# Reading a minibinder interface on a bacterial ABM domain protein

The starting design is a 91-residue minibinder that lays its first two helices against a mostly helical stretch of its target, a bacterial ABM domain-containing protein.

Target sequence: MITITAVIRAKPGHEATMRDALVAVAAHVAANEPETIGFFISQSETEPGLFTTYERFTDQAAMDRHNTSAPVATFFGIAKPILDGEVILVTSQEVSATLR

Starting design: SPLLKLTQEYLLDGVDAYVEAMVEVYKKSPDFTDDELLESFIDMYRYFSGYMEDRAFKKEFIERAIERLKGKVDEELVEEIYDALMEELNQ

Predicted starting complex, target first:
Amino acid sequence: MITITAVIRAKPGHEATMRDALVAVAAHVAANEPETIGFFISQSETEPGLFTTYERFTDQAAMDRHNTSAPVATFFGIAKPILDGEVILVTSQEVSATLR
Amino acid sequence: SPLLKLTQEYLLDGVDAYVEAMVEVYKKSPDFTDDELLESFIDMYRYFSGYMEDRAFKKEFIERAIERLKGKVDEELVEEIYDALMEELNQ
């Protein structure tokens, strides 16, 4: 199981655009990526421009398929000009999970 | 391999989607400069090149991006972006 944790900040005034762009990726994942077994997006309550993602893939091929998909490319194009700073992105091997 | 072929098809669809999104942002965002558009295309290539091993396909990817960009921004800017992407390929 491979995971991605990302921290993404939108410039002030672009919070809704960033949220909608992230949600569009999530919609594609839900409809088309059964091997992406978790795709979680959160928005900070105290910093509305701050978003985090937590993504779970069955293997490297699943992650590569997601990362090279057209919806992710569209997200990249929308998000780039409205980023506030750099994206923090960590790719990891999942070492523990508790799901209810 | 079937996975390699699927990834290449995804990448060509991906560059089409990227260029469409970036052109829209470039035209509608007065703060978004020509240099920022250039840097965005370089960043896009660097991101996707990690999924490409074949130099001929990397070149095809670049040419696809330029084909989709032509006629949407100034020709001099298209040429500048092409030259920058080819420089990245030749590193």

Binder helix 1 runs along the target from Arg65 to Pro81. From helix 2, Tyr47 and Tyr51 hydrogen-bond to target Asn67, and Asp43 forms a salt bridge with target Lys80. All structures and binding changes here are computational predictions, not experimental observations.

Each design edits the current lead, initially the starting design, and is compared with it.

## Design 1: A17V and F32K

Binder Ala17, in helix 1, rests on target Ala70, and loop residue Phe32 lies against target Pro81. How do A17V and F32K alter the interaction?

The predicted interaction is greatly diminished, and neither edit is kept. No reliable bound arrangement emerges. Valine may crowd a close contact, or lysine may be a poor substitute for a ring against proline, but the pair leaves this open.

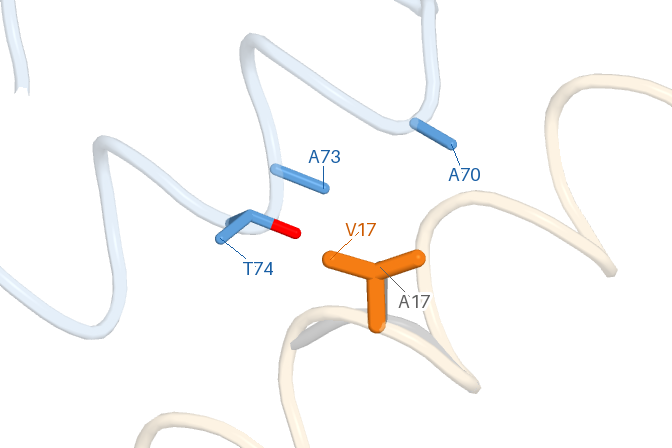
A17V is overlaid on the earlier pose, with the old side chain gray, the new one orange, and target Ala70, Ala73 and Thr74 blue. In every panel, a dashed line is a polar contact in that particular model; the text counts only contacts that most of the models share.

## Design 2: Y10Q and M22L

In binder helix 1, Tyr10 contacts target Arg65 and Thr68, while Met22 meets target Gly77. What impact do Y10Q and M22L have on binding strength?

Computed binding strength decreases sharply, so the current lead stands. The binder cannot be placed with confidence. Losing the broad tyrosine ring is a plausible cause, though M22L may contribute.

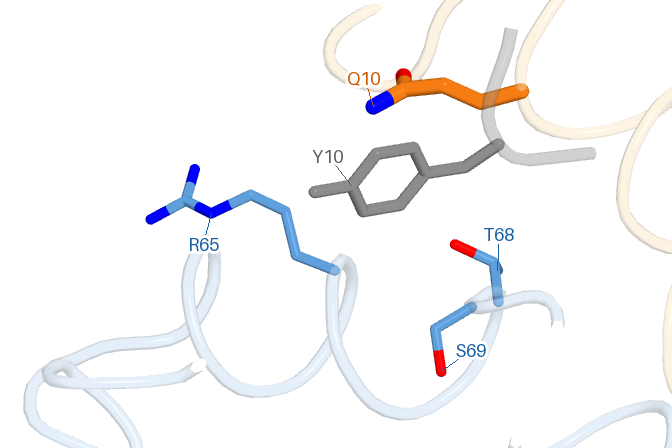
Y10Q is shown with target Arg65, Thr68 and Ser69.

## Design 3: L3P and F32Y

The binder's loop residues Leu3 and Phe32 touch target Ala61 and Pro81, respectively. Do L3P and F32Y leave binding unchanged?

No, predicted binding goes up substantially, and this becomes the current lead. Pro3 only grazes target Asp59 and Ala61, while Tyr32 stays on target Pro81. Binder Leu4 now meets target Arg65, binder Tyr10 hydrogen-bonds to that arginine's backbone, and binder Phe48 reaches target Thr68. Binder Met22 eases off target Gly77. Proline may stiffen the loop and help seat its neighbours, but neither edit can be credited alone.

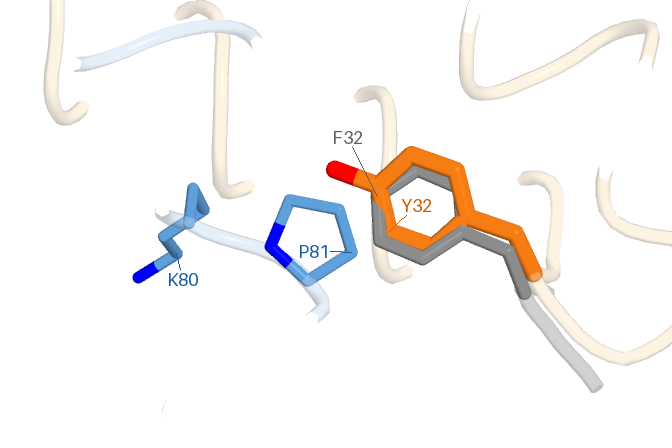
F32Y is shown with target Lys80 and Pro81.

## Design 4: L4F and A21L

Binder loop residue Leu4 contacts target Glu35 and Arg65, and Ala21 in helix 1 sits against target Thr74 and Gly77. Does binding rise after L4F and A21L?

No, it is predicted to fall steeply, and both edits are dropped. There is no dependable model of the complex. Both add bulk, so either could hold the surfaces apart.

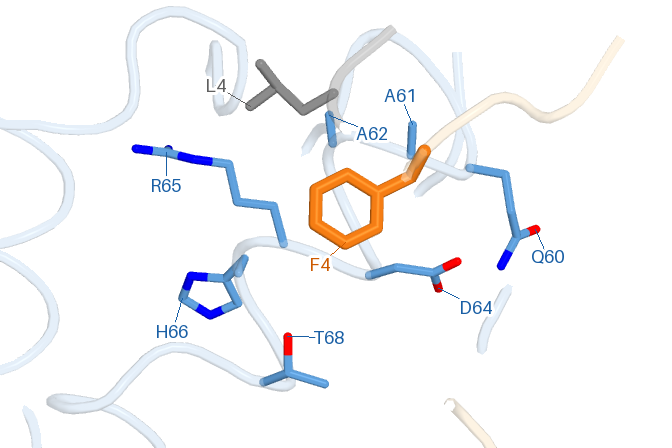
L4F is overlaid on the earlier pose near target Ala61, Asp64 and Arg65.

## Design 5: G14V

Gly14, in binder helix 1, lightly brushes target Thr68, Ala70 and Ala73. Is the G14V variant likely to gain or lose affinity?

It is expected to lose much of its affinity and is set aside. Its placement on the target is uncertain. Glycine has no side chain, which probably permits a close approach that branched valine obstructs.

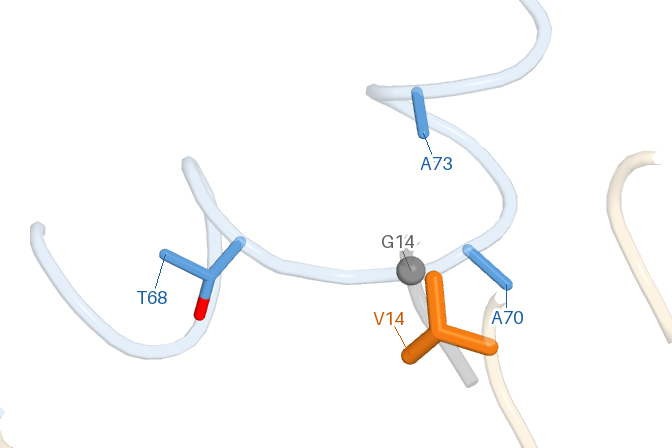
G14V is shown with target Thr68, Ala70 and Ala73.

## Design 6: D43E

Asp43, in binder helix 2, pairs its charge with target Lys80. How does D43E alter the interaction?

The modelled interaction is strongly diminished, so aspartate stays. No convincing bound structure results. Glutamate keeps the charge but is one methylene longer, suggesting that reach and geometry matter here.

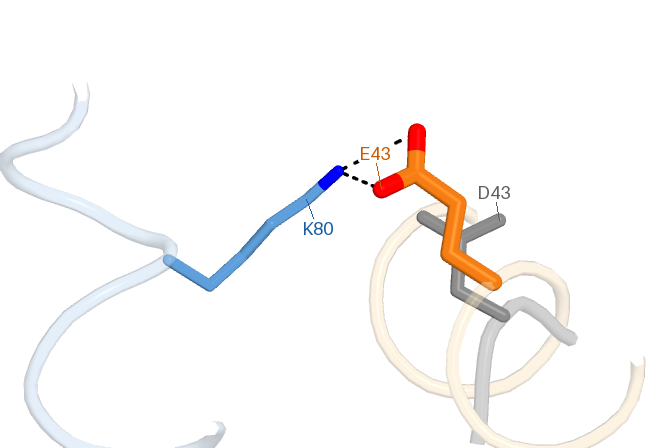
D43E is shown with target Lys80.

## Design 7: Y18R

Tyr18, in binder helix 1, lies across target Ala73, Phe76 and Gly77. What is the impact of Y18R on binding strength?

Predicted binding strength increases, and Y18R joins the current lead. Arginine retains contact with target Ala73 and Phe76, but not Gly77. Its long hydrocarbon stem may stand in for the ring, although no new contact explains the gain.

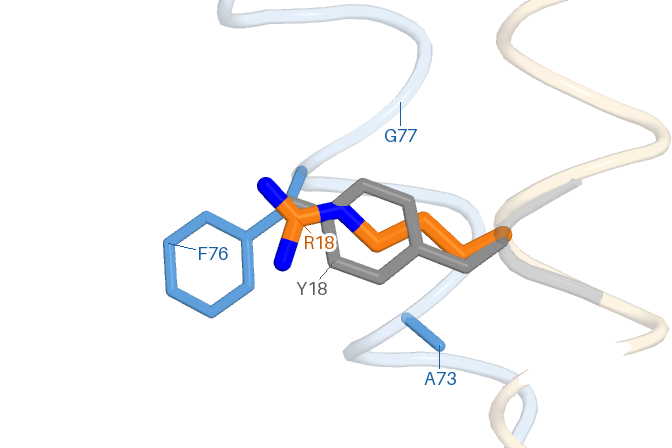
Y18R is shown with target Ala73, Phe76 and Gly77.

## Design 8: M22S

Met22, in binder helix 1, now only skims target Gly77. Does M22S leave binding unchanged?

No, computed binding goes up, and the edit is carried forward. Serine's contact with target Gly77 is just as faint, but binder Arg18 now settles against that glycine, while binder Val25 leaves target Pro81. A smaller residue one helical turn away may give the arginine room.

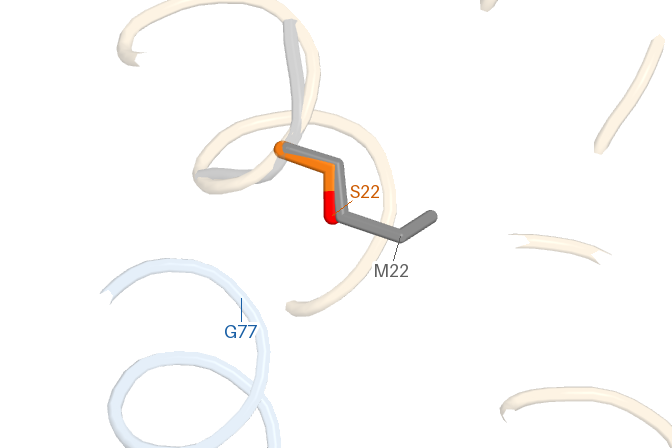
M22S is shown with target Gly77.

## Design 9: L4I

The binder's loop residue Leu4 leans on target Arg65. Does binding rise after L4I?

No, predicted binding stays about flat, and the current lead keeps leucine. Isoleucine touches target Ala61 as well as Arg65, with no evident benefit. The loop seems to accept either shape of this medium-sized hydrophobic side chain.

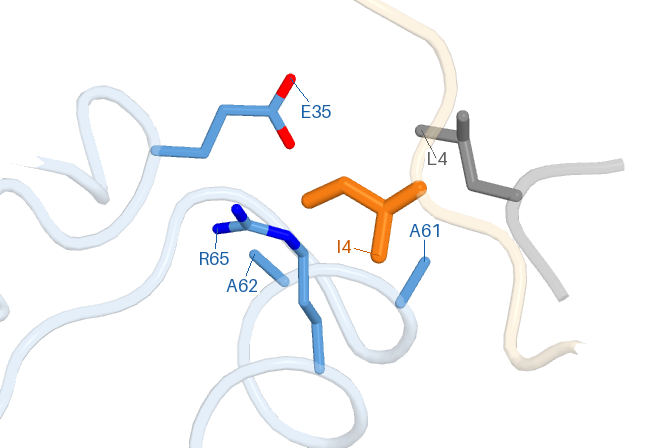
L4I is shown with target Glu35, Ala61, Ala62 and Arg65.

## Design 10: G14V and F48M

Binder Gly14 grazes target Thr68, Ala70 and Ala73, and Phe48 in helix 2 presses on target Thr68. Is a variant with G14V and F48M likely to gain or lose affinity?

A large loss is predicted, and neither edit is kept. Val14 lightly touches the same target residues plus Ser69, and Met48 still meets target Thr68. However, binder Leu6 leaves target Asp64 and Arg65, and binder Tyr10 stops resting on that arginine. Given design 5, valine may be enough to explain the loss, and methionine's share is unclear.

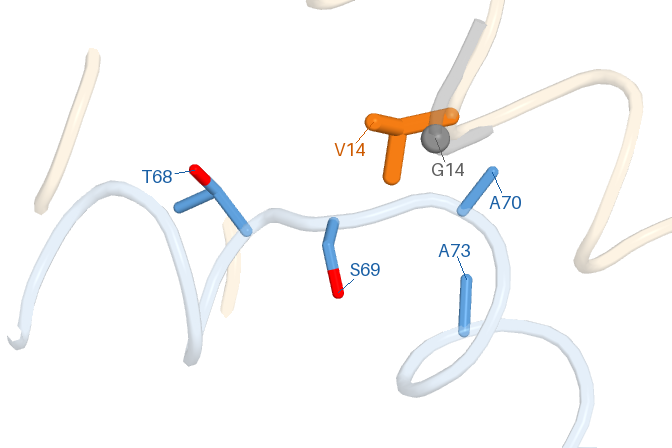
G14V is shown with target Thr68, Ser69, Ala70 and Ala73.

## Design 11: G14V

The current lead has acquired Arg18 and Ser22 since design 5, and its Gly14 still just reaches target Thr68, Ala70 and Ala73. How does G14V alone alter the interaction now?

The predicted interaction is again greatly diminished, so glycine stays. Val14 sits against target Thr68, Ser69 and Ala70. Binder Tyr10 shifts its hydrogen bond from the backbone of target Arg65 to that of Thr68. Binder Leu4 gains target Asp64, while binder Leu6 loses target Asp64 and Arg65. Valine seems to act as a wedge, making local contacts while disturbing the wider fit.

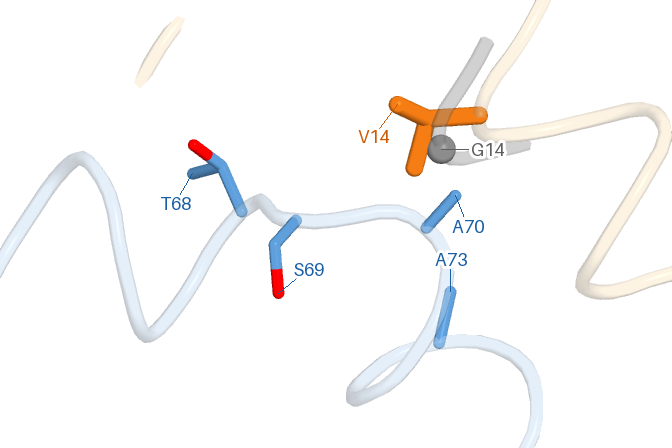
G14V appears beside target Thr68, Ser69, Ala70 and Ala73.

## Design 12: R18F

Arg18, in binder helix 1, covers target Ala73, Phe76 and Gly77. What impact does R18F have on binding strength?

Computed binding strength is essentially unaffected, and arginine is retained. Phenylalanine covers the same patch. Binder Asp43 and Phe48 gain contact with target Phe76 and Ala73, respectively, while binder Leu6 loses target Asp64. Positive charge therefore seems unnecessary here. Since arginine improves on tyrosine yet only matches phenylalanine, the tyrosine hydroxyl may be a liability, though the intervening M22S clouds that comparison.

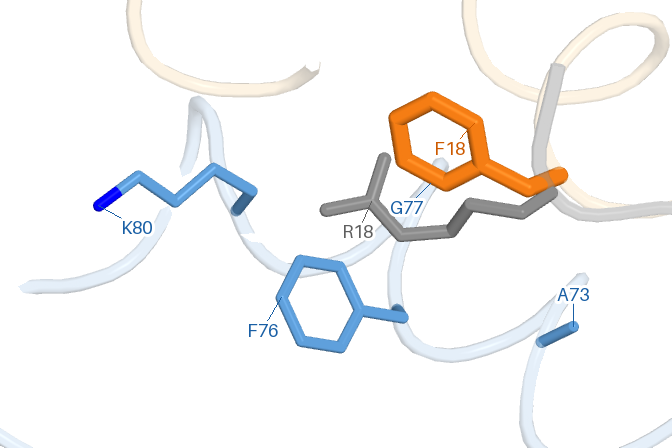
R18F is shown with target Ala73, Phe76, Gly77 and Lys80.

## Design 13: G14V and E76D

Binder Gly14 skims target Thr68, Ala70 and Ala73, whereas binder Glu76, in helix 4, has no lasting contact with the target. Do G14V and E76D leave binding unchanged?

No, modelled binding goes down sharply, and the current lead stands. Binder Asp76 makes no stable contact either. Val14 meets target Thr68, Ser69 and Ala70, while binder Tyr10 switches its hydrogen bond and binder Leu6 lets go, as in design 11. That resemblance points to valine as the likely cause.

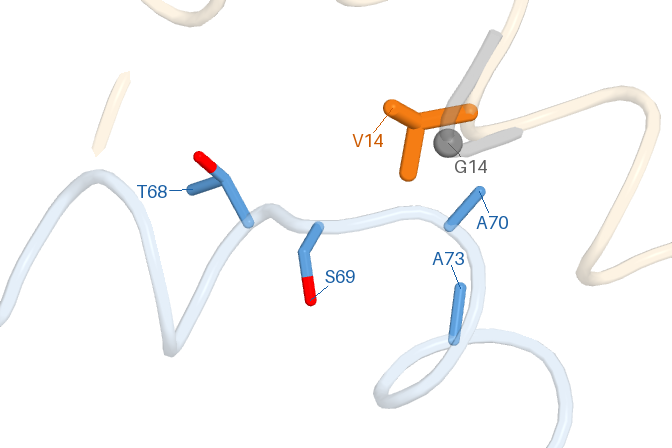
G14V is drawn among target Thr68, Ser69, Ala70 and Ala73.

## Design 14: A17L

Ala17, in binder helix 1, sits against target Ala70. Does binding rise after A17L?

No, predicted binding falls a long way, and the edit is discarded. No trustworthy placement is found. Two facing alanines probably leave too little room for leucine, a reading that also fits the loss with valine here in design 1.

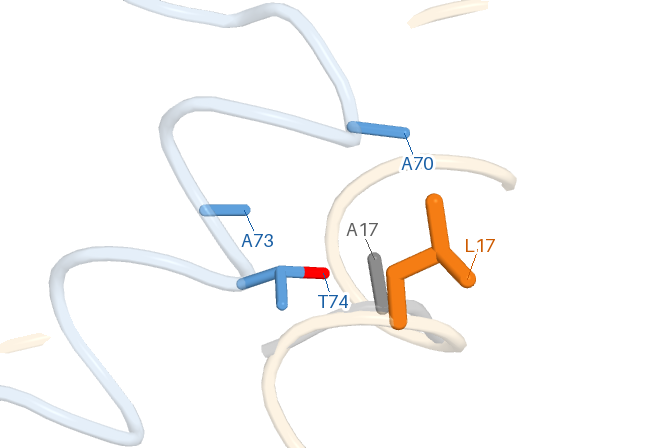
A17L is overlaid on the earlier pose near target Ala70, Ala73 and Thr74.

## Design 15: Y51W

Tyr51, in binder helix 2, rests on target Asp64 and Thr68. Is the Y51W variant likely to gain or lose affinity?

It is expected to lose affinity heavily, so tyrosine remains. The bound arrangement is unresolved. Tryptophan is also aromatic, but its larger fused rings may not fit this space.

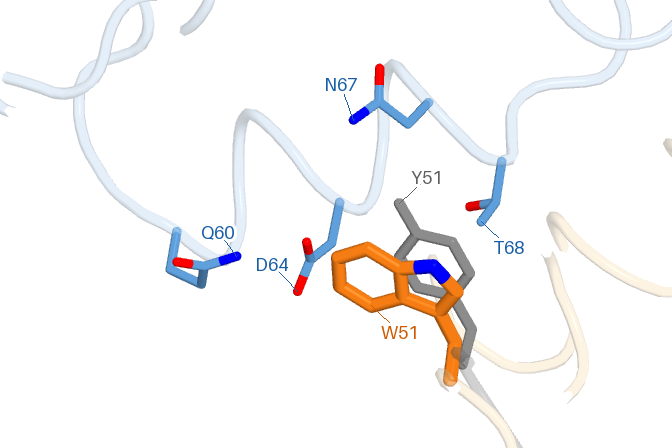
Y51W is overlaid on the earlier pose near target Gln60, Asp64, Asn67 and Thr68.

## Design 16: F48A

Phe48, in binder helix 2, contacts target Thr68. How does F48A alter the interaction?

The computed interaction is much diminished, and the edit is not kept. Alanine makes no consistent target contact, and binder Leu6 loses target Asp64. Removing the ring probably leaves a gap beside the threonine and may loosen the binder's own packing.

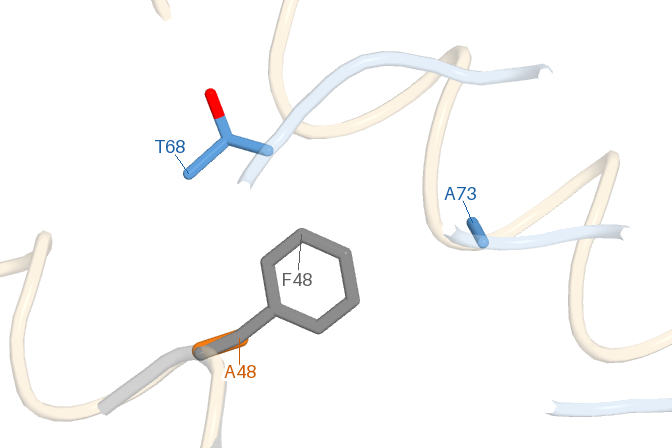
F48A is shown with target Thr68 and Ala73.

## Design 17: G14Q and R18K

In binder helix 1, Gly14 brushes target Thr68, Ala70 and Ala73, and Arg18 lies on target Ala73, Phe76 and Gly77. What is the impact of G14Q and R18K on binding strength?

Predicted binding strength decreases greatly, leaving the current lead in place. The complex cannot be modelled with confidence. Crowding by glutamine would match the valine results at position 14, but lysine's effect is not isolated.

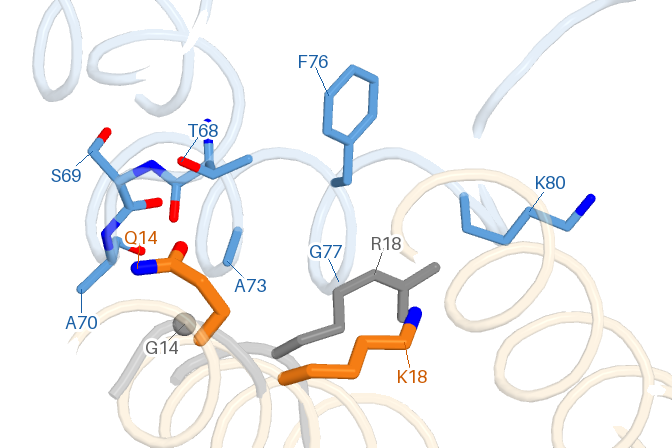
R18K and G14Q are overlaid on the earlier pose near target Thr68, Ala70, Ala73, Phe76 and Gly77.

## The final design and what the target wants

The best overall is design 8, which carries L3P, Y18R, M22S and F32Y. It is predicted to bind far better than the starting design, and its interface is modelled with confidence.

Final design: SPPLKLTQEYLLDGVDARVEASVEVYKKSPDYTDDELLESFIDMYRYFSGYMEDRAFKKEFIERAIERLKGKVDEELVEEIYDALMEELNQ

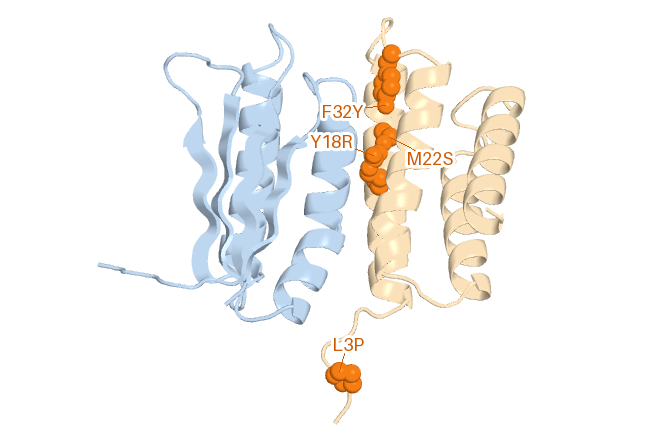
The final complex shows the target in pale blue and the binder in pale orange, with side chains that differ from the start as orange spheres.

The predictions favor small residues where binder helix 1 approaches the target. The evidence is strongest for Gly14 and Ala17, near target Ala70. Ala21 may follow the same rule, though it is changed only in a pair. Position 18 suits arginine or phenylalanine lying across target Ala73, Phe76 and Gly77, and serine is preferred to methionine at position 22.

Around this close fit, the predictions favor keeping the binder's aromatic residues. Phe48 and Tyr51 flank target Thr68, Tyr10 hydrogen-bonds to the backbone of target Arg65, and Tyr32, favored together with Pro3, covers target Pro81. Binder Asp43 supplies a short acidic partner for target Lys80, and position 4 accepts leucine or isoleucine against target Arg65. Binder Leu6, Leu11, Val25 and Tyr47 also line the interface, but their preferences are untested.

The edits to avoid, on these predictions, are those that add bulk at binder positions 14 or 17, lengthen Asp43, enlarge Tyr51 or cut Phe48 down to alanine.